# Mutations at the interface between a nanobody and a DUF6968 protein

The nanobody covers a mixed surface on the DUF6968 domain-containing protein from Polyangium: a helical face, strands bearing two tyrosines, a loop rich in proline and glutamate, and the C-terminal tail. All structures and binding outcomes described here are computed, and none comes from an experiment.

Target sequence: MTATPPIGLDPIAERELEYRDTPDAPVRKAVIRIGRPRHVPPPPGEEDLTADYWVCPYEITIEEGNVRSSHAYGADSIQALQLAISKIGVELRHLFPGHFTMDGNSEIGFPVIDNGVT

Starting nanobody: QVQLVESGGSLVQPGGSLRLSCAASGRTDGVYAMGWFRQAPGKEREFVAAINLLDGRINYADSAKGRFTLSRDNTKNTVYLQMNSLKPDDTAVYYCAAGDNPVFPRTEEYYDYWGQGTQVTVSS

Predicted structure:
Amino acid sequence: MTATPPIGLDPIAERELEYRDTPDAPVRKAVIRIGRPRHVPPPPGEEDLTADYWVCPYEITIEEGNVRSSHAYGADSIQALQLAISKIGVELRHLFPGHFTMDGNSEIGFPVIDNGVT
Amino acid sequence: QVQLVESGGSLVQPGGSLRLSCAASGRTDGVYAMGWFRQAPGKEREFVAAINLLDGRINYADSAKGRFTLSRDNTKNTVYLQMNSLKPDDTAVYYCAAGDNPVFPRTEEYYDYWGQGTQVTVSS
Repeated sequence: MTATPPIGLDPIAERELEYRDTPDAPVRKAVIRIGRPRHVPPPPGEEDLTADYWVCPYEITIEEGNVRSSHAYGADSIQALQLAISKIGVELRHLFPGHFTMDGNSEIGFPVIDNGVT
Repeated sequence: QVQLVESGGSLVQPGGSLRLSCAASGRTDGVYAMGWFRQAPGKEREFVAAINLLDGRINYADSAKGRFTLSRDNTKNTVYLQMNSLKPDDTAVYYCAAGDNPVFPRTEEYYDYWGQGTQVTVSS
């Protein structure tokens, strides 16, 4: 099931990371890019339309190859940005465990928002 | 990577009550919405109720308002759907769903994880 239509990236922030295919593999440059949050209409059938809806796109690239383009939605532009950062953190931890470092450190600075689930 | 397991579906008489449970396990970080959809035979799957895990706000379908109550057990990664005053029209397979989009609770495309479903049958 395709979750989302394509959304153009208008980059406002980026971070370079080190990527390795395996612990002994050569370092490859990875870049996380976050785009400007944009106002969007809600999908059909959503009843609570009292707030504007926003989307924040992002891209993960390893050595000029696009590895992932995705986005997050929010009730305002700040929430969309916060949820995009959180979604990047989830994806890097779940899809690429142990593959990314920043200046040699495993802490790479994409905090995941607490949902109260343990 | 998230597993959802529903339970509590049963055969019940009209006017009866039933409580459905959905337990989440696995890598649940990044889940910000949980809820229930249902599908009656020959019909499209439809929204029932969902909770925004960031602020606790609950959305109900019109067919559920006043009769169904969604609640959450923070200590067990579990949501519940209490169904009262059940009608034959409530007969369906009920599916638990979870996703990372808390702002579009009614739109099934934004739920990435689904349970196997639990059958609810309301019949005399």

Numbering is sequential along each chain and follows no antibody scheme. Target residues are labelled as such, and all others belong to the binder. Initially, CDR1 meets the helix and tail, while CDR3 extends from the helix across target Tyr53 and Tyr73 to the loop around target Glu46. Each mutant is built on the best design so far, and its mutations are carried forward only if it scores above that design.

## Val31Thr + Val103Leu + Glu109Phe + Tyr110Phe

The Val31 backbone hydrogen-bonds to target Asn115, and Val103 rests against target Tyr53, Tyr73, Gly74 and Ala75. Glu109 touches target Met1, while Tyr110 hydrogen-bonds to target Tyr73.

Predicted binding is greatly reduced. Thr31 keeps the backbone bond and both phenylalanines meet target Pro43 and Tyr73, but Leu103 leaves the two target tyrosines and reaches target Gln79. Leucine may fit this site poorly, although its effect is not isolated.

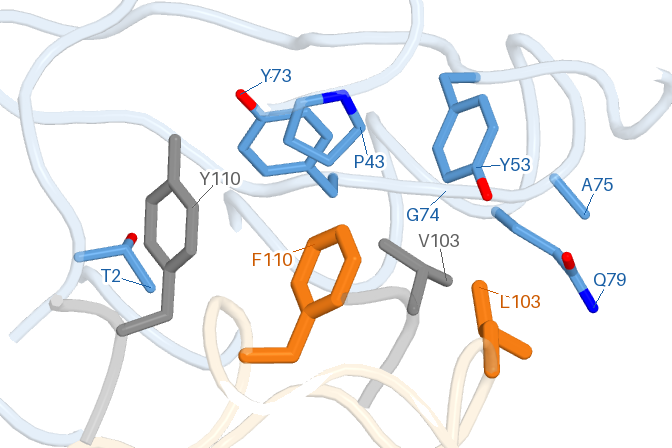
Val103Leu and Tyr110Phe near target Pro43, Tyr53, Tyr73 and Gln79, with old side chains gray, new ones orange and target residues blue. The close-ups each come from a single predicted structure, whose polar contacts are dashed; some don't hold up in repeat predictions, and the text doesn't count them.

## Gly30Tyr + Tyr32Trp + Phe104Asn + Glu109Ile

Gly30 and Glu109 are peripheral. Tyr32 hydrogen-bonds to target Ser86 and the backbone of target Ile113, and Phe104 nestles among target Pro42, Pro43, Glu46, Tyr53 and Tyr73.

This mutant scores far below the starting design, and its pose shifts. Tyr30 gains target Lys87 and Val90, but Trp32 lacks the tyrosine's hydrogen bonds and Asn104 moves to target Thr50 and Ala51. Disturbing both aromatic sites probably outweighs the added packing.

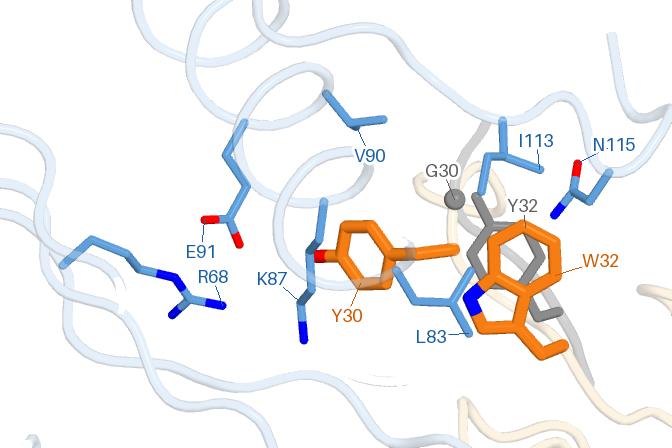
Tyr32Trp and Gly30Tyr with target Leu83, Lys87, Val90, Ile113 and Asn115.

## Asp29Leu + Tyr32Asp + Asp100Tyr + Phe104Trp

Asp29 and Asp100 form salt bridges with target Arg93 and Lys87, respectively. Tyr32 lies between the target's helix and tail, and Phe104 between its prolines and tyrosines.

The mutations are expected to reduce affinity sharply. No reliable binding geometry emerges, so new contacts cannot be assigned. Removing the bridging carboxylates while placing a charge beside target Leu83 is plausibly costly.

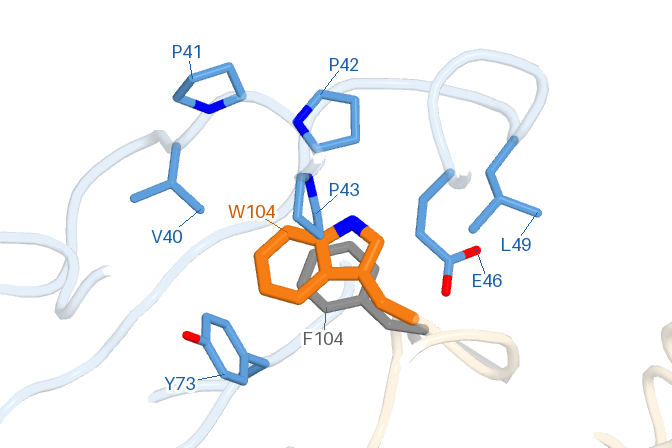
Phe104Trp with target Pro42, Pro43, Glu46 and Tyr73.

## Asn101Asp + Pro105Thr + Tyr110Phe + Asp112Lys

Within CDR3, Asn101 and Tyr110 both lean on target Tyr73, Pro105 grazes target Glu46, and Asp112 has no persistent partner on the target.

The result ranks far below the starting design. Asp101 and Phe110 still contact target Tyr73, but the hydrogen bond from position 110 is gone, as is that between Tyr32 and target Ile113. These modest differences do not clearly explain the drop; altered charge in CDR3 may contribute.

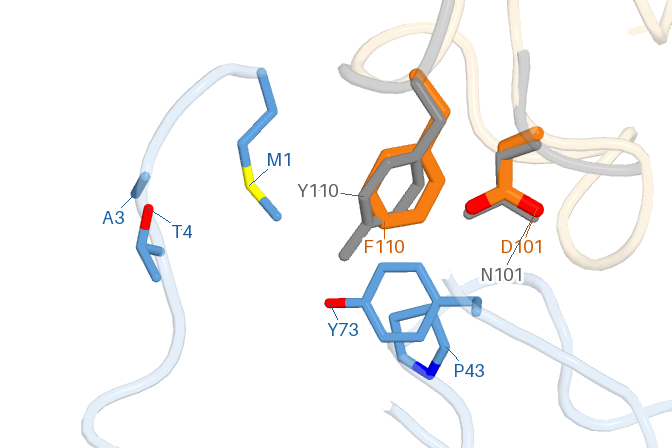
Tyr110Phe and Asn101Asp beside target Met1, Pro43 and Tyr73.

## Arg57Lys + Val103Phe + Phe104Asp + Pro105Tyr

Arg57 in CDR2 makes no lasting contact. Val103 and Phe104 together cover target Tyr53 and Tyr73, with Pro105 at the edge of the patch.

Predicted binding falls steeply. Phe103 keeps the valine's partners and Tyr105 bonds to the backbone of target Leu49, but Asp104 retains only target Tyr53. A carboxylate seems ill suited to a largely nonpolar site next to target Glu46.

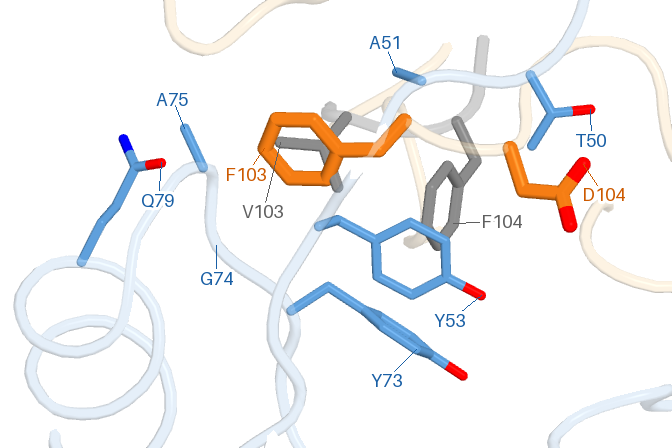
Val103Phe and Phe104Asp with target Tyr53, Tyr73, Gly74 and Ala75.

## Leu53Gly + Phe104Ile

Leu53 in CDR2 only brushes target Asn115 and Val117, whereas the Phe104 ring spans the target's proline-rich loop and strand tyrosines.

This pair scores far below the starting design, and the binder cannot be placed with confidence. Isoleucine may be unable to replace a broad, flat ring, though glycine could also loosen CDR2.

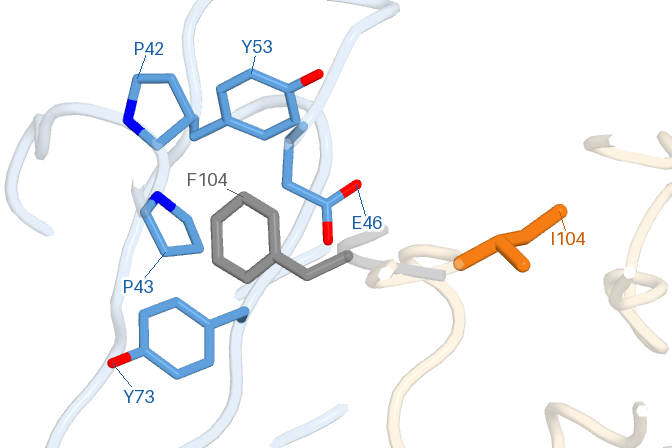
Phe104Ile, overlaid on the earlier design's pose, among target Pro42, Pro43, Glu46, Tyr53 and Tyr73.

## Arg27Thr + Asp29Thr + Arg57Lys + Pro105Val

In CDR1, Arg27 and Asp29 both hydrogen-bond to target His94, and Asp29 also pairs with target Arg93. Arg57 has no stable partner, and Pro105 lightly touches target Glu46.

Predicted binding is improved, making this the best design so far, and all four mutations are carried forward. Both threonines and Val105 make only glancing contacts, and Lys57 makes no steady one. The contacts do not explain the gain, but they suggest that the polar links to target Arg93 and His94 are dispensable.

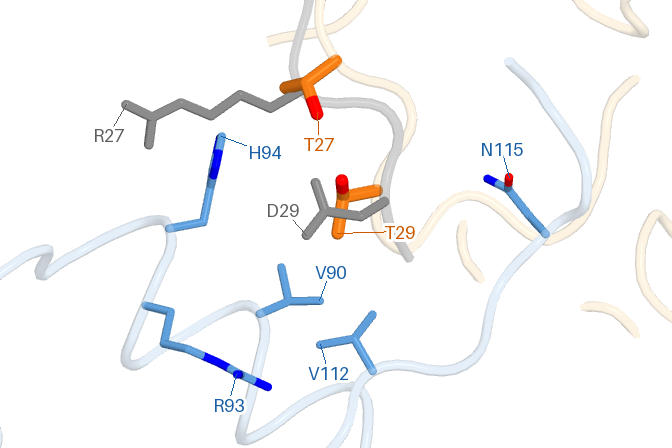
Asp29Thr and Arg27Thr near target Val90, Arg93 and His94.

## Val31His + Arg106Trp

Val31 reaches target Asn115 through its backbone. Arg106 lies along target Glu46 and Glu47, with a backbone hydrogen bond to the former.

A large reduction in affinity is expected relative to the new best design. His31 preserves its bond. Trp106 hydrogen-bonds to target Glu46, but the backbone bonds from positions 106 and 107 to that glutamate disappear, along with contact to target Glu47. The bulky, uncharged indole may unsettle CDR3 on this acidic loop.

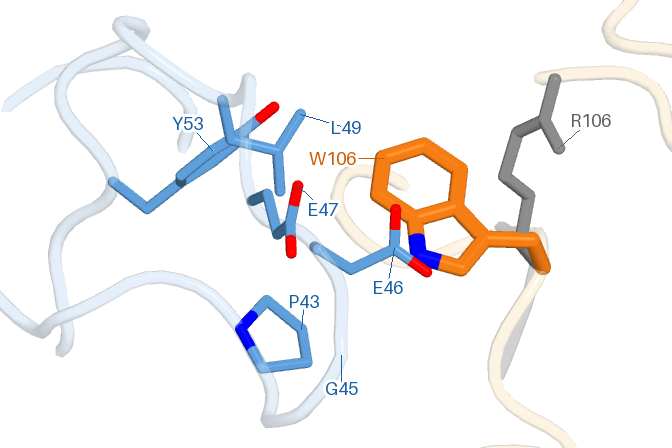
Arg106Trp with target Pro43, Glu46, Glu47 and Leu49.

## Tyr32Glu + Tyr110Asn

Tyr32 sits against target Leu83, Ile113 and Asn115, and Tyr110 against target Tyr73. Both also make hydrogen bonds.

The mutant scores far below the best design so far and yields no trustworthy pose. Both replacements can form hydrogen bonds, so the likelier deficit is the reach and packing surface of the rings, perhaps compounded by the new charge.

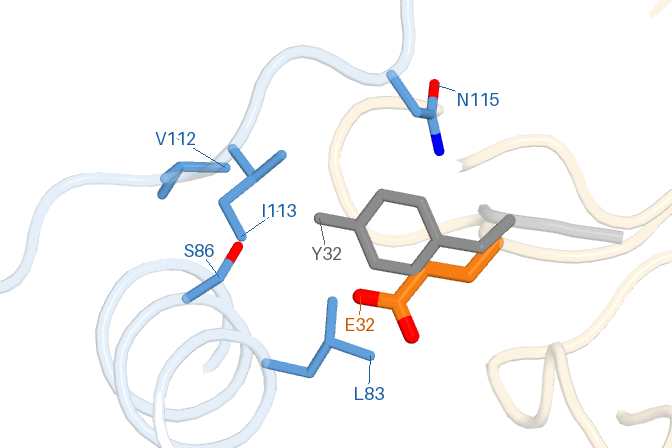
Tyr32Glu with target Leu83, Ser86, Ile113 and Asn115.

## Asn59Tyr + Thr107Phe

Asn59 skims target Glu47. Thr107 touches target Pro43 and holds target Glu46 through both its backbone and its hydroxyl.

Predicted binding is reduced. Tyr59 finds no consistent partner, while Phe107 lies on target Pro43, Gly45 and Glu46 without the threonine's hydrogen bonds. Arg106 also loses its backbone bond, suggesting that nonpolar contact cannot replace the polar network around this glutamate.

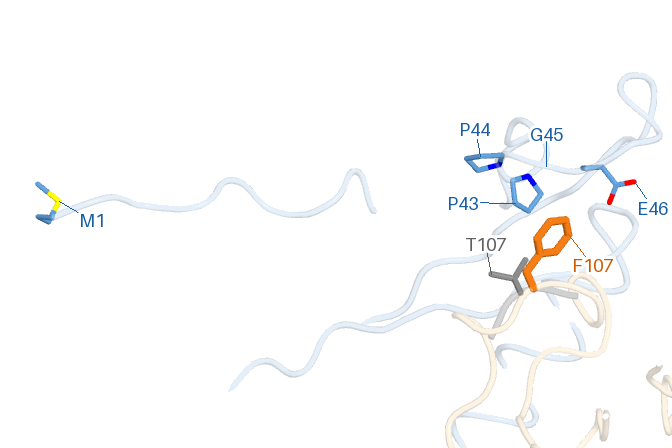
Thr107Phe beside target Pro43, Gly45 and Glu46.

## Thr28Leu + Gly30Asn + Phe104Leu + Arg106Ile

Thr28 contacts target Asn115 and Val117, and Gly30 is just within reach of target Val90. Phe104 occupies the site between the target's prolines and tyrosines, while Arg106 flanks target Glu46 and Glu47.

Together these mutations greatly reduce predicted binding. Leu28 keeps the threonine's contacts and Asn30 settles on target Val90, but Leu104 loses target Pro42 and Ile106 exchanges target Glu47 for target Leu49. Tyr32 and Tyr110 also lose hydrogen bonding. Poorer filling at 104 and loss of positive charge at 106 are possible causes.

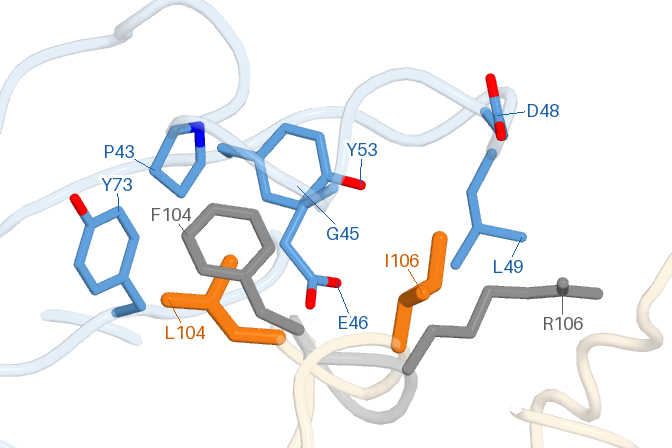
Phe104Leu and Arg106Ile with target Pro43, Glu46, Leu49, Tyr53 and Tyr73.

## Val31Ile + Tyr110Phe

Val31 bonds through its backbone to target Asn115, and Tyr110 meets target Tyr73 with both ring and hydroxyl.

This mutant scores above the best design so far and replaces it. Ile31 keeps the backbone bond, Phe110 keeps the ring contact, and Thr28 gains a further hydrogen bond to target Asn115, although Leu54 leaves target Leu83. The hydroxyl at 110 appears unnecessary, so earlier mutants containing Phe110 probably suffer from their other mutations. Neither mutation can be credited alone.

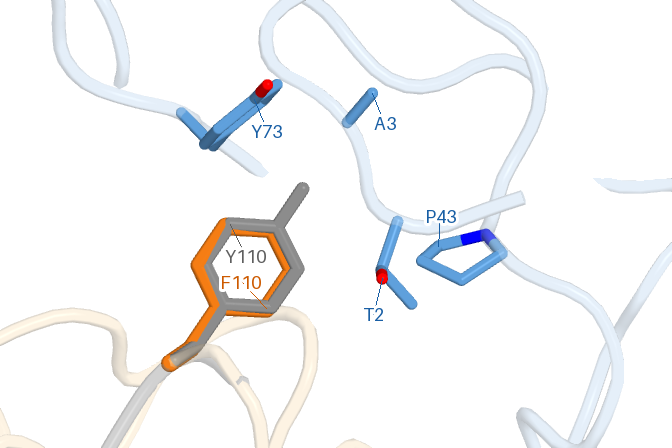
Tyr110Phe near target Thr2, Pro43 and Tyr73.

## Ile31Asn + Tyr32Gln + Leu53Thr + Asn59His

Ile31 and Tyr32 engage the target's tail, with Tyr32 also bonding to target Ser86. Leu53 and Asn59 make marginal contact with target Asn115 and Glu47, respectively.

Expected affinity is much lower, and the binder's placement is uncertain. As with the other substitutions at position 32, losing the tyrosine's combined ring and hydroxyl is a plausible cause.

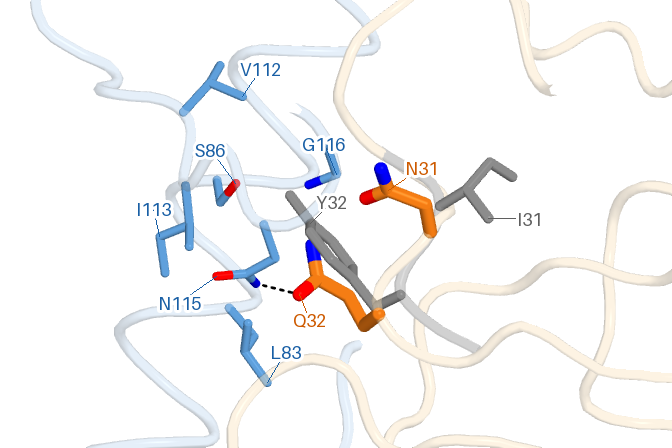
Tyr32Gln and Ile31Asn with target Leu83, Ser86, Ile113 and Asn115.

## Asn101Asp + Val105Ile

Asn101 rests on target Tyr73, and Val105 scarcely reaches target Glu46.

The pair scores far below the best design so far. Both new residues keep those contacts, but elsewhere Thr28 loosens its hold on the tail and Lys57 loses a salt bridge to target Glu47 that the parent design makes. Both mutants containing Asp101 fare badly, hinting that negative charge is unwelcome here, though the local contacts offer no explanation.

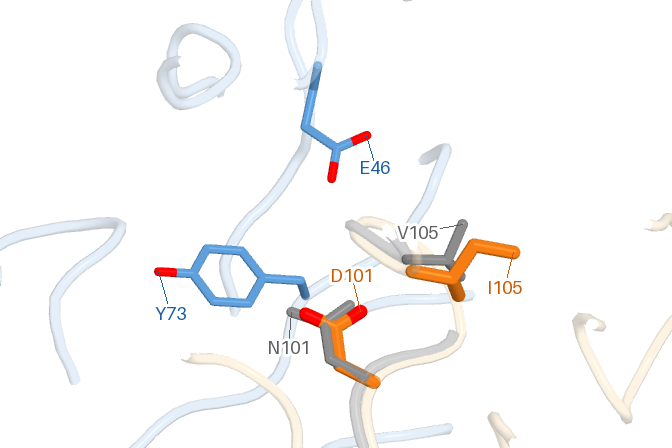
Asn101Asp and Val105Ile beside target Glu46 and Tyr73.

## Thr29Ser + Ile31Thr + Val103Gly + Phe104Tyr

In the best design so far, Thr29 touches target His94, Ile31 bonds to target Asn115, and Val103 covers target Tyr53 and Gly74. Phe104 retains its original partners.

Predicted binding is strongly reduced, with no dependable model of the complex. Glycine removes a packing side chain and may make CDR3 too flexible, while the added hydroxyl at 104 may be hard to accommodate.

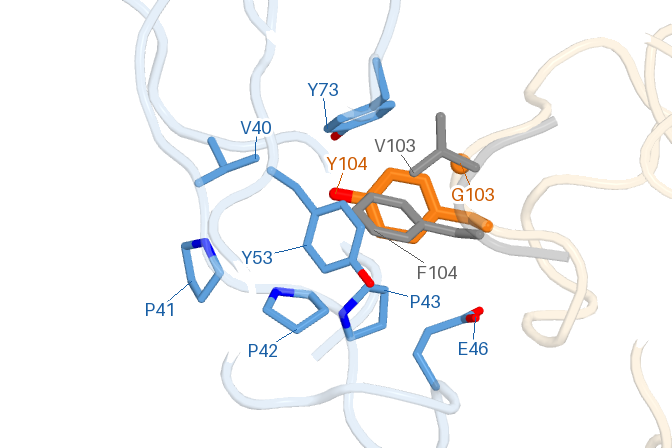
Phe104Tyr and Val103Gly, overlaid on the earlier design's pose, with target Pro42, Pro43, Tyr53 and Tyr73.

## What the target wants from a binder

The best design overall carries Arg27Thr + Asp29Thr + Val31Ile + Arg57Lys + Pro105Val + Tyr110Phe. It scores above the starting design, and its interface is predicted with confidence.

Final nanobody: QVQLVESGGSLVQPGGSLRLSCAASGTTTGIYAMGWFRQAPGKEREFVAAINLLDGKINYADSAKGRFTLSRDNTKNTVYLQMNSLKPDDTAVYYCAAGDNPVFVRTEEFYDYWGQGTQVTVSS

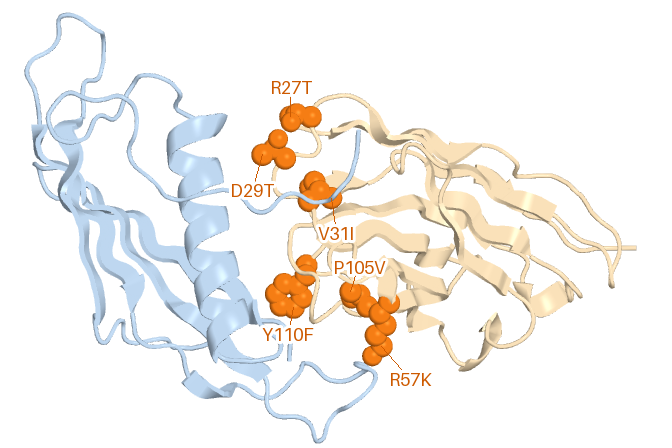
The whole final complex, with the target pale blue, the binder pale orange and side chains that differ from the start as orange spheres.

The predictions favor keeping two aromatic anchors. Tyr32 combines packing and hydrogen bonding between the target's helix and tail. Phe104, supported by the compact Val103, supplies a nonpolar ring between the target's prolines and tyrosines. Every mutant that replaces either anchor scores far lower, although each also carries other mutations.

At the acidic loop, the favored arrangement is a small hydroxyl side chain at 107, backbone bonds from 106 and 107 to target Glu46, and positive residues at 57 and 106. Elsewhere, Asp100 pairs with target Lys87, a neutral amide at 101 and a ring at 110 meet target Tyr73, and the backbone at 28 and 31 holds target Asn115.

The predictions disfavor acidic residues at 32, 101 and 104, and bulky aromatics at 106 and 107. They favor modest changes around the rim of the interface that leave its central packing and hydrogen bonds intact.